The target is a DUF6883 domain-containing protein from Cupriavidus.

Target sequence: MTLGGDKSSSVGFDTSNLESKLSGYLLVAAHPQNQTKANWFSQALGFDRSNWRDLASQLRFDPATAVATKTTQYGQTYEQVIPITGANGKTINTTFVFMKDNSGTVRFVTGIPTKK

Starting minibinder sequence: DIFDYLEKSLDNLYKTAKEYRKYGKDKDALNLIRDFRKLLNKSVRLVFKGPNASEMVLWEIATRFDILKETFEIAKEEILKNQ

Predicted structure:
Amino acid sequence: MTLGGDKSSSVGFDTSNLESKLSGYLLVAAHPQNQTKANWFSQALGFDRSNWRDLASQLRFDPATAVATKTTQYGQTYEQVIPITGANGKTINTTFVFMKDNSGTVRFVTGIPTKK
Amino acid sequence: DIFDYLEKSLDNLYKTAKEYRKYGKDKDALNLIRDFRKLLNKSVRLVFKGPNASEMVLWEIATRFDILKETFEIAKEEILKNQ
């Protein structure tokens, strides 16, 4: 059973990296580079590595509303604001970073906490 | 501890720059070092303003590294594809 395919309304969004990016990095409070972000996702939205699929199912890339931020010779970085409903029932507009490579494939990069 | 985080961020910066140079991207490595050192210098000054300022700076540093790492993965794929 594939979970990422259900949210394929995003054009060109390759979801194959979501498990590793979410359960292996973004939502891992013990990770030395990501501890403060992971703490925010846990405290603000109730996400951790055990329920990463609940966050993953809400991630989408919509080229009509995504904001291009940085262009490099390797592709284009975008920010997408998504109303995320947390495991705690709160909904917070949360910014996520995607990168479109020169072939048009879009990958999830990371999430950006908001100020409390 | 924020100083420990900044020290580890510097280590990751130099490791990433080394990978860029390993794949012949010396100019990209130099630009990456310069841009990130400016952010880290700003971060040192903000550490002492309080926990909210420090936290937002840490989020920015982590975000910049996440983008940098993904940019490098794409660059590596393109180099390998052209071989």

All structures and binding outcomes here are computed predictions, untested by experiment.

Is the L58V/E70Q variant predicted to bind better than the parent sequence, meaning the best design so far?

Result: No, it is predicted to be comparable, so the parent stays. In the binder's third helix, Glu70 forms salt bridges with target Lys21 and Arg107. Neutral Gln70 instead hydrogen-bonds to Lys21 and the Phe108 backbone, while binder Val58 settles against target Thr36. These gains may offset the lost charge pairs.

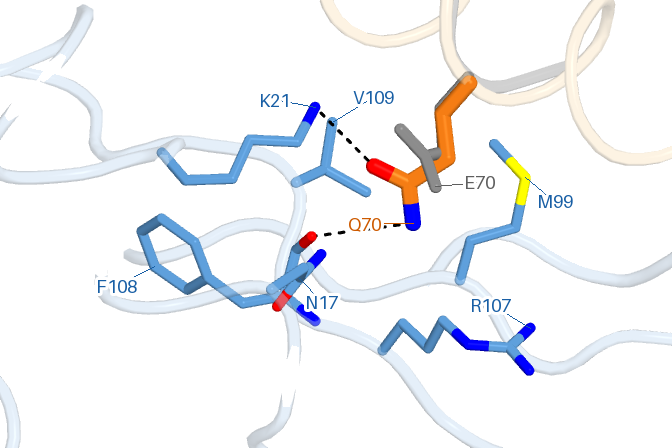
E70Q near target Lys21, Arg107 and Phe108, with the old side chain gray, the new one orange and target residues blue. The close-ups each come from a single predicted structure, whose polar contacts are dashed; some don't hold up in repeat predictions, and the text doesn't count them.

Is the A62S variant a poorer predicted binder than the parent sequence?

Result: No, it is equivalent, and is set aside. Ala62, in the binder's third helix, rests against target Lys37. Serine keeps that contact and its hydroxyl adds a hydrogen bond to target Asn34, apparently too little to matter alone.

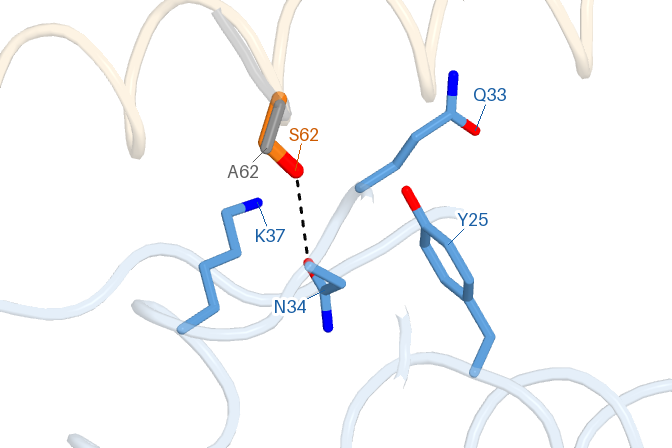
A62S with target Gln33, Asn34 and Lys37.

Is Y5H/N12L predicted to be affinity-enhancing, affinity-reducing or affinity-neutral?

Result: Affinity-neutral in the model. In the binder's first helix, the smaller His5 keeps tyrosine's contact with target Gln33 but not Pro32, and Leu12 cannot make asparagine's hydrogen bond to Gln33. Both lost contacts seem dispensable in this parent.

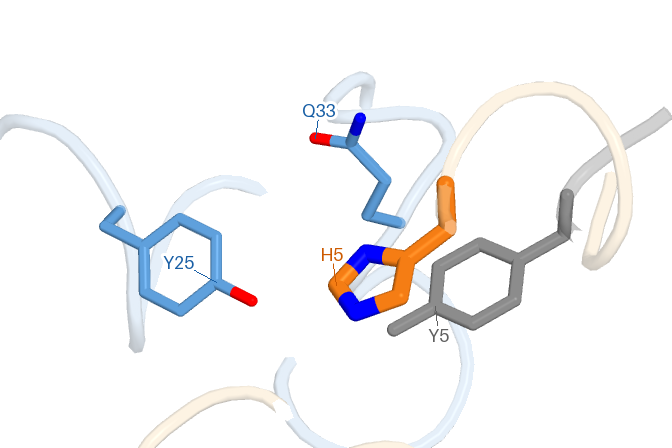
Y5H near target Tyr25 and Gln33, with the old binder laid onto the new pose.

How does predicted binding shift, if at all, with A62K/D66E?

Result: It doesn't shift. Binder Lys62 only grazes target Gln35 and Lys37. One helical turn along, Glu66 preserves aspartate's hydrogen bonds to target Tyr25 and Thr110 and its salt bridge with Lys37, suggesting that either acid fits here.

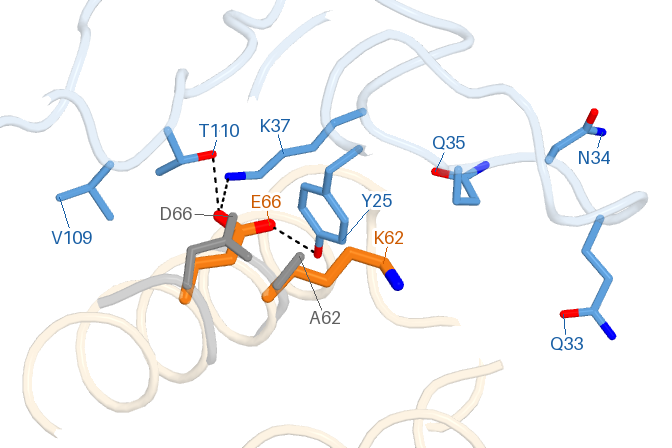
D66E and A62K with target Tyr25, Gln35, Lys37 and Thr110.

What's the likely effect of L30K?

Result: Likely no real change in predicted binding. Neither leucine nor lysine at this position in the binder's second helix holds a contact with the target. A new contact between binder Lys8 and target Pro32 brings no evident benefit.

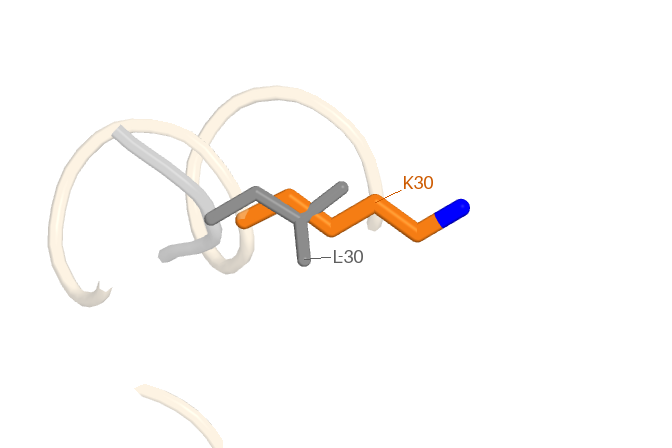
L30K, with the old binder laid onto the new pose and no target residue close enough to draw.

Is the E19K/A62S variant predicted to be the better binder?

Result: Yes, it is predicted to be better and becomes the parent sequence. Binder Ser62 now hydrogen-bonds to target Gln33 as well as Asn34. The first helix also closes in, with Ile2 and Leu6 meeting target Gln33 and Tyr5 meeting His31, although binder Asp66 loses its salt bridge to Lys37. Binder position 19 makes no lasting target contact before or after. Since A62S alone was neutral, the charge reversal may help indirectly, by itself or together with the serine.

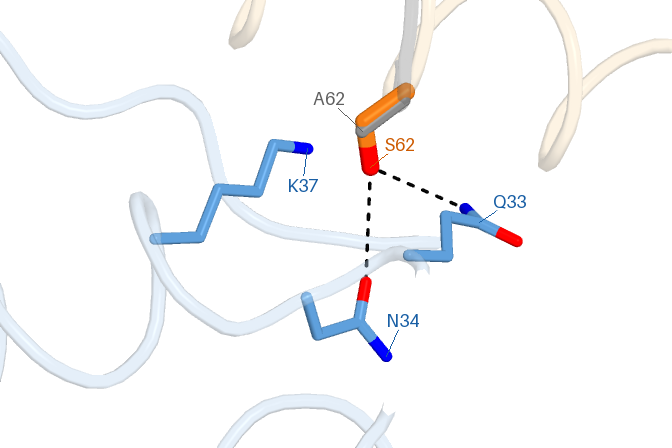
A62S beside target Gln33, Asn34 and Lys37.

Is the L39F variant a poorer predicted binder than this new parent?

Result: No, it is equivalent. Position 39, in the binder's second helix, stays clear of the target with either side chain. Elsewhere, binder Asp66 regains its salt bridge and Leu6 leaves target Gln33, with no net effect.

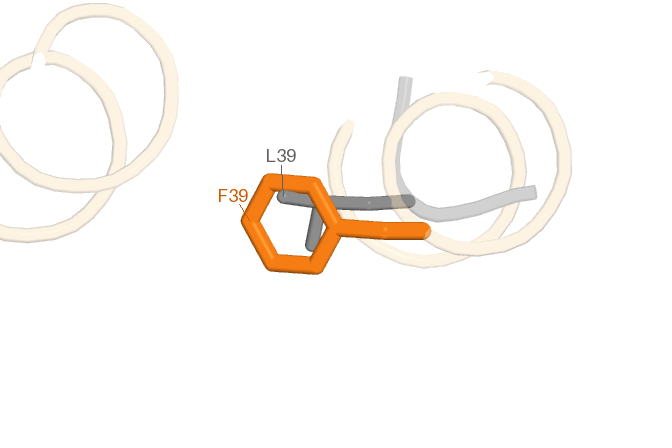
L39F, with no target residue near enough to draw.

Would you class D1S as affinity-enhancing, affinity-reducing or affinity-neutral?

Result: Affinity-neutral, by prediction. The binder's first residue has no stable target contact as aspartate or serine. A hydrogen bond from binder Lys25 to target Gln73 disappears at no apparent cost.

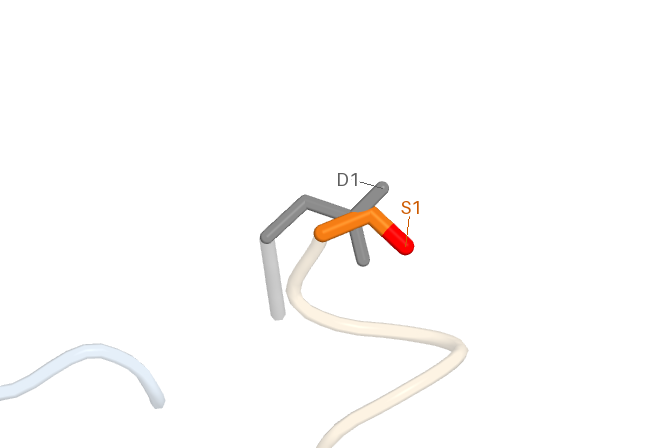
D1S, with no target residue within drawing range.

Which way, if any, does predicted binding move with K25L?

Result: It shifts upward, and Leu25 is carried forward. In the loop between the binder's first two helices, Lys25 hydrogen-bonds to target Gln73 and leans on Tyr74, whereas leucine merely brushes Tyr74. The contacts do not explain the gain; an effect on the loop's shape or charge is one possibility.

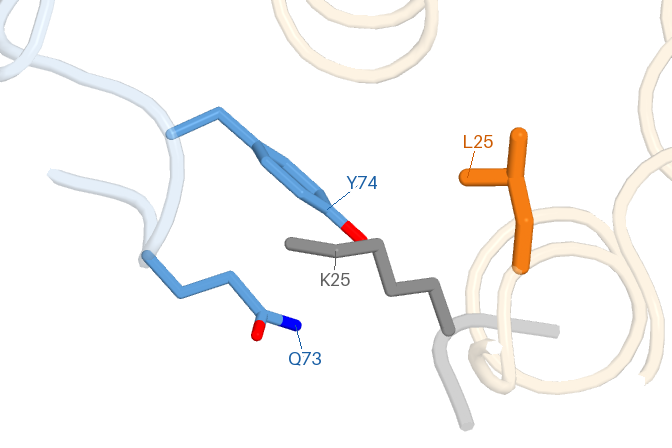
K25L with target Gln73 and Tyr74.

What is S62N/T71E likely to do?

Result: A loss in binding is predicted, and the parent stays. Binder Asn62 trades serine's hydrogen bonds with target Gln33 and Asn34 for one to the Gln33 backbone. Farther along the helix, position 71 leaves target Tyr74, and its new glutamate pairs with Lys70 and touches Met99. Either the thinner polar network or the displaced packing could be responsible.

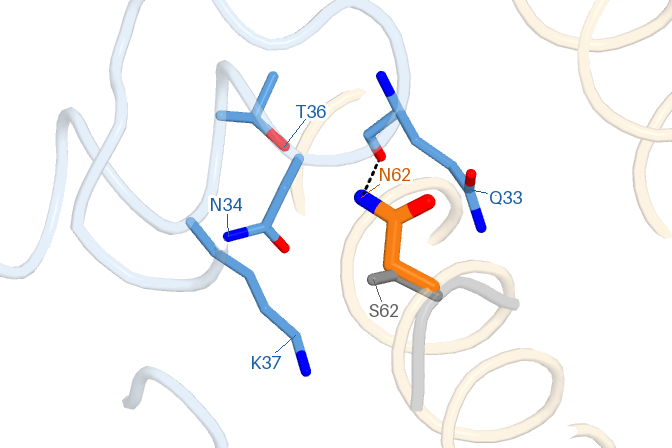
S62N among target Gln33, Asn34, Thr36 and Lys37.

Is the I2K/I74F variant predicted to outperform the parent sequence?

Result: No, it is predicted to be worse. Binder Lys2 gives up isoleucine's contact with target Gln33, and binder Ser62 loses its hydrogen bonds to that residue. In the third helix, Phe74 keeps isoleucine's target neighbours, Tyr74, Met99, Asp101 and Arg107, and adds Lys100. Loosening around Gln33 is a plausible cause, though the replacements are not tested separately.

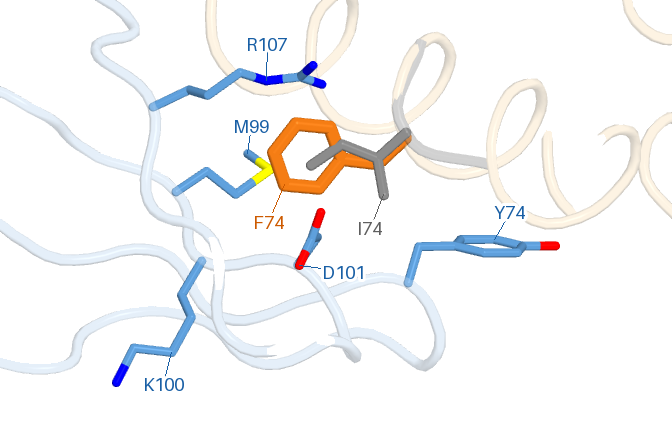
I74F with target Tyr74, Met99, Lys100, Asp101 and Arg107.

Is D28N/I67F expected to be a poorer binder than the parent?

Result: No, it is predicted to be equivalent. In the binder's second helix, Asn28 drops aspartate's hydrogen bonds to target Gln73 and Tyr74. In the third, Phe67 keeps isoleucine's contact with target Thr77 but exchanges Val97 for Lys70 and Met99. These target strands seem to accommodate either hydrophobic shape.

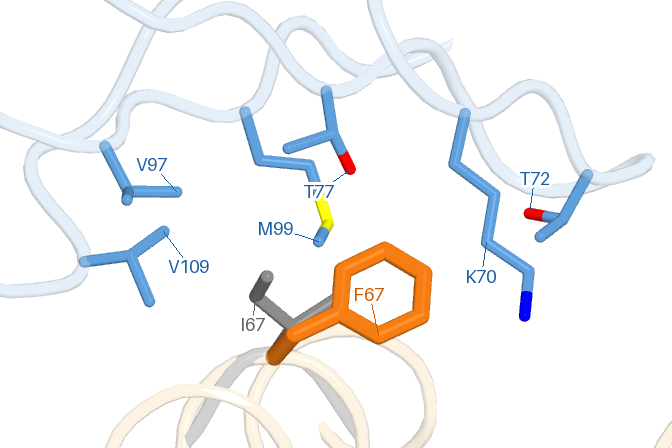
I67F with target Lys70, Thr77, Val97 and Met99.

Does the model make V44E/L58K affinity-enhancing, affinity-reducing or affinity-neutral?

Result: Affinity-enhancing in the prediction, and both replacements enter the parent sequence. Position 44, in the binder's second helix, remains away from the target, and Lys58 skims target Thr36 just as leucine did. No new contact accounts for the gain. Charged side chains may suit these sites better than hydrophobic ones, but neither can be credited alone.

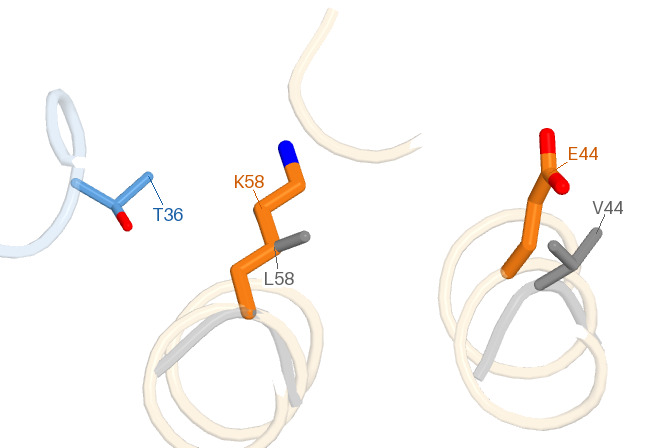
L58K and V44E, with target Thr36.

Does predicted binding shift with Y5F/L32A?

Result: It doesn't shift. Binder Phe5 lies against target His31, Pro32 and Gln33 as tyrosine does, so the hydroxyl appears unnecessary. Shortening Leu32 in the binder's second helix removes only glancing contacts with target Lys70 and Thr72.

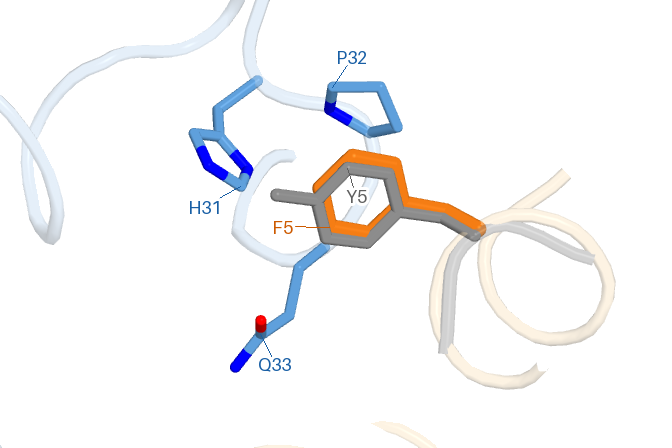
Y5F with target His31, Pro32 and Gln33.

What's the likely effect of Y5M/D26L?

Result: Likely a loss in predicted binding. Binder Met5 hardly reaches target Gln33 and leaves His31 and Pro32, while binder Leu6 and Ser62 lose contacts with Gln33. In the binder's loop, Leu26 forfeits aspartate's hydrogen bond to target Gln73, although neighbouring backbone groups form new bonds to Gln73 and Tyr74. Losing the ring, the acid or both may explain the decline.

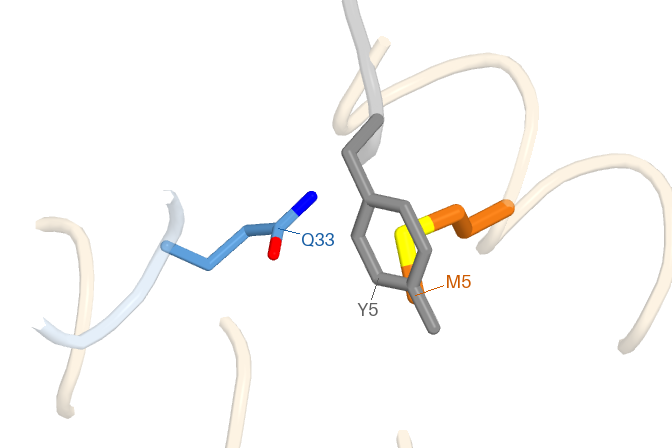
Y5M near target Gln33, with the old binder laid onto the new pose.

Is the L25K/S62T variant predicted to be the better binder?

Result: No, it is predicted to be worse. Binder Lys25, like leucine, only grazes target Tyr74. Binder Thr62 still touches target Gln33 but makes none of serine's hydrogen bonds to Gln33 and Asn34, perhaps because its extra methyl group misaligns the hydroxyl. Reversing the favourable K25L may also contribute, so threonine cannot take all the blame.

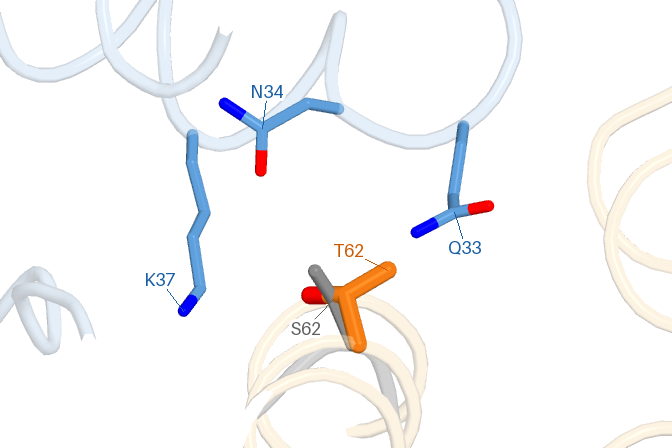
S62T with target Gln33, Asn34 and Lys37.

Is the D66E/A75I variant a poorer predicted binder than the parent sequence?

Result: Yes, it is poorer in the model. Binder Glu66 keeps the hydrogen bonds to target Tyr25 and Gln33 but loses the one to Thr110. Binder Ile75 meets target Tyr74 as alanine did, yet neighbouring Ile74 loses touch with that ring. Since D66E was tolerated in an earlier variant, crowding by Ile75 is a reasonable suspect, though the parent has changed since then.

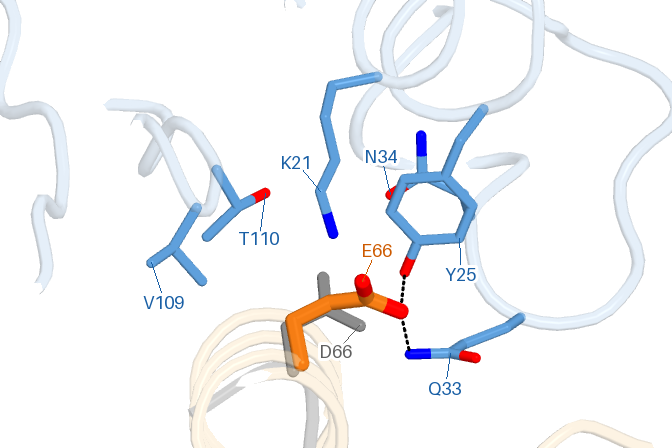
D66E with target Tyr25, Gln33 and Thr110.

How would you categorise I74D: affinity-enhancing, affinity-reducing or affinity-neutral?

Result: Affinity-neutral, as modelled. Binder Asp74 abandons isoleucine's packing with target Tyr74, Met99 and Arg107 and sits by the like-charged Asp101. Binder Glu70 also loses its salt bridge to Arg107, while Thr71 gains contact with target Thr72. The contacts suggest a penalty and do not explain its absence.

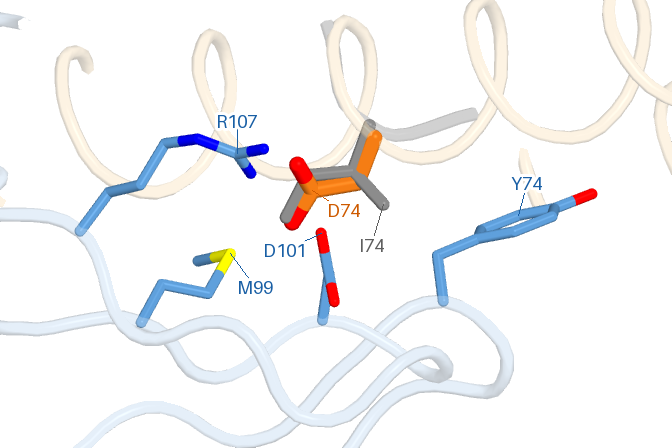
I74D with target Tyr74, Met99, Asp101 and Arg107.

How does predicted binding respond, if at all, to F65L/E77L?

Result: It shifts sharply downward, and the parent stays. In the binder's third helix, Leu77 loses glutamate's salt bridge with target Arg107, even as it removes a like-charge approach to Asp101. Binder Leu65 sits more firmly against target Gln33 than phenylalanine did, but binder Ile2 and Leu6 lose hold of that residue. The salt bridge may matter, although it also vanished in the neutral L58V/E70Q variant, so disturbed packing around Gln33 may be as important.

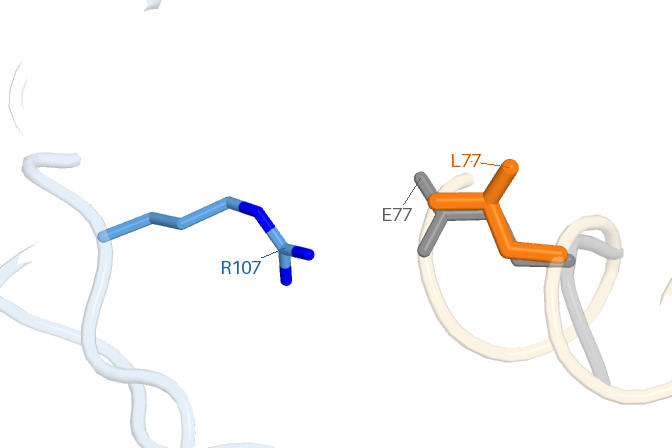
E77L with target Arg107.

The best design overall carries E19K, K25L, V44E, L58K and A62S. It is predicted to bind far better than the starting design, with a confidently modelled interface.

Final sequence: DIFDYLEKSLDNLYKTAKKYRKYGLDKDALNLIRDFRKLLNKSERLVFKGPNASEMVKWEISTRFDILKETFEIAKEEILKNQ

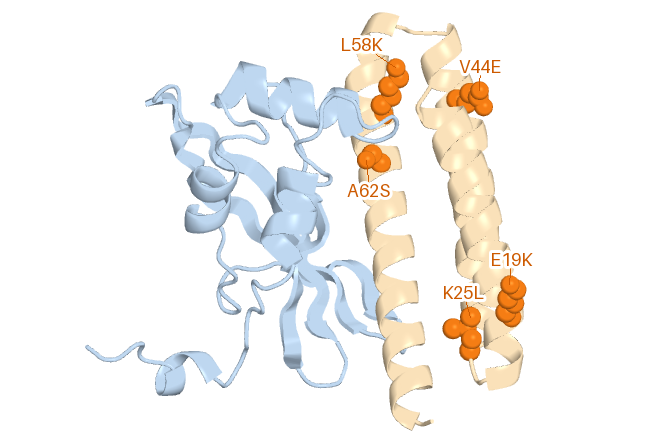
The final complex, with the target pale blue, the binder pale orange and side chains that differ from the start as orange spheres.

For this target, the predictions favor an interface carried by the binder's third helix. Trp59, never replaced, lays its large ring against target Thr36, Lys37, Trp40, Pro113 and Thr114. An acid at binder position 66 hydrogen-bonds to target Tyr25 and Thr110, and a hydrophobic side chain at 67 covers the target's strands. Binder Glu70 and Glu77 complement target Arg107, with Glu70 also reaching Lys21, though glutamine at 70 is tolerated. Binder position 74 is less demanding than its contacts suggest.

The predictions also favor enclosing target Gln33 with a small hydroxyl at binder position 62, hydrophobic residues at 2 and 6, and an aromatic ring at 5. At the margins they favor leucine at binder position 25 and the charged set Lys19, Glu44 and Lys58, for reasons the contacts leave open.

Every variant predicted to be worse carries two replacements, so the cautions are provisional. The models argue against disturbing the contacts around target Gln33, enlarging binder Ser62 or Ala75, putting an acid at binder position 71, stripping the charge from binder Asp26 and, above all, combining leucines at binder positions 65 and 77.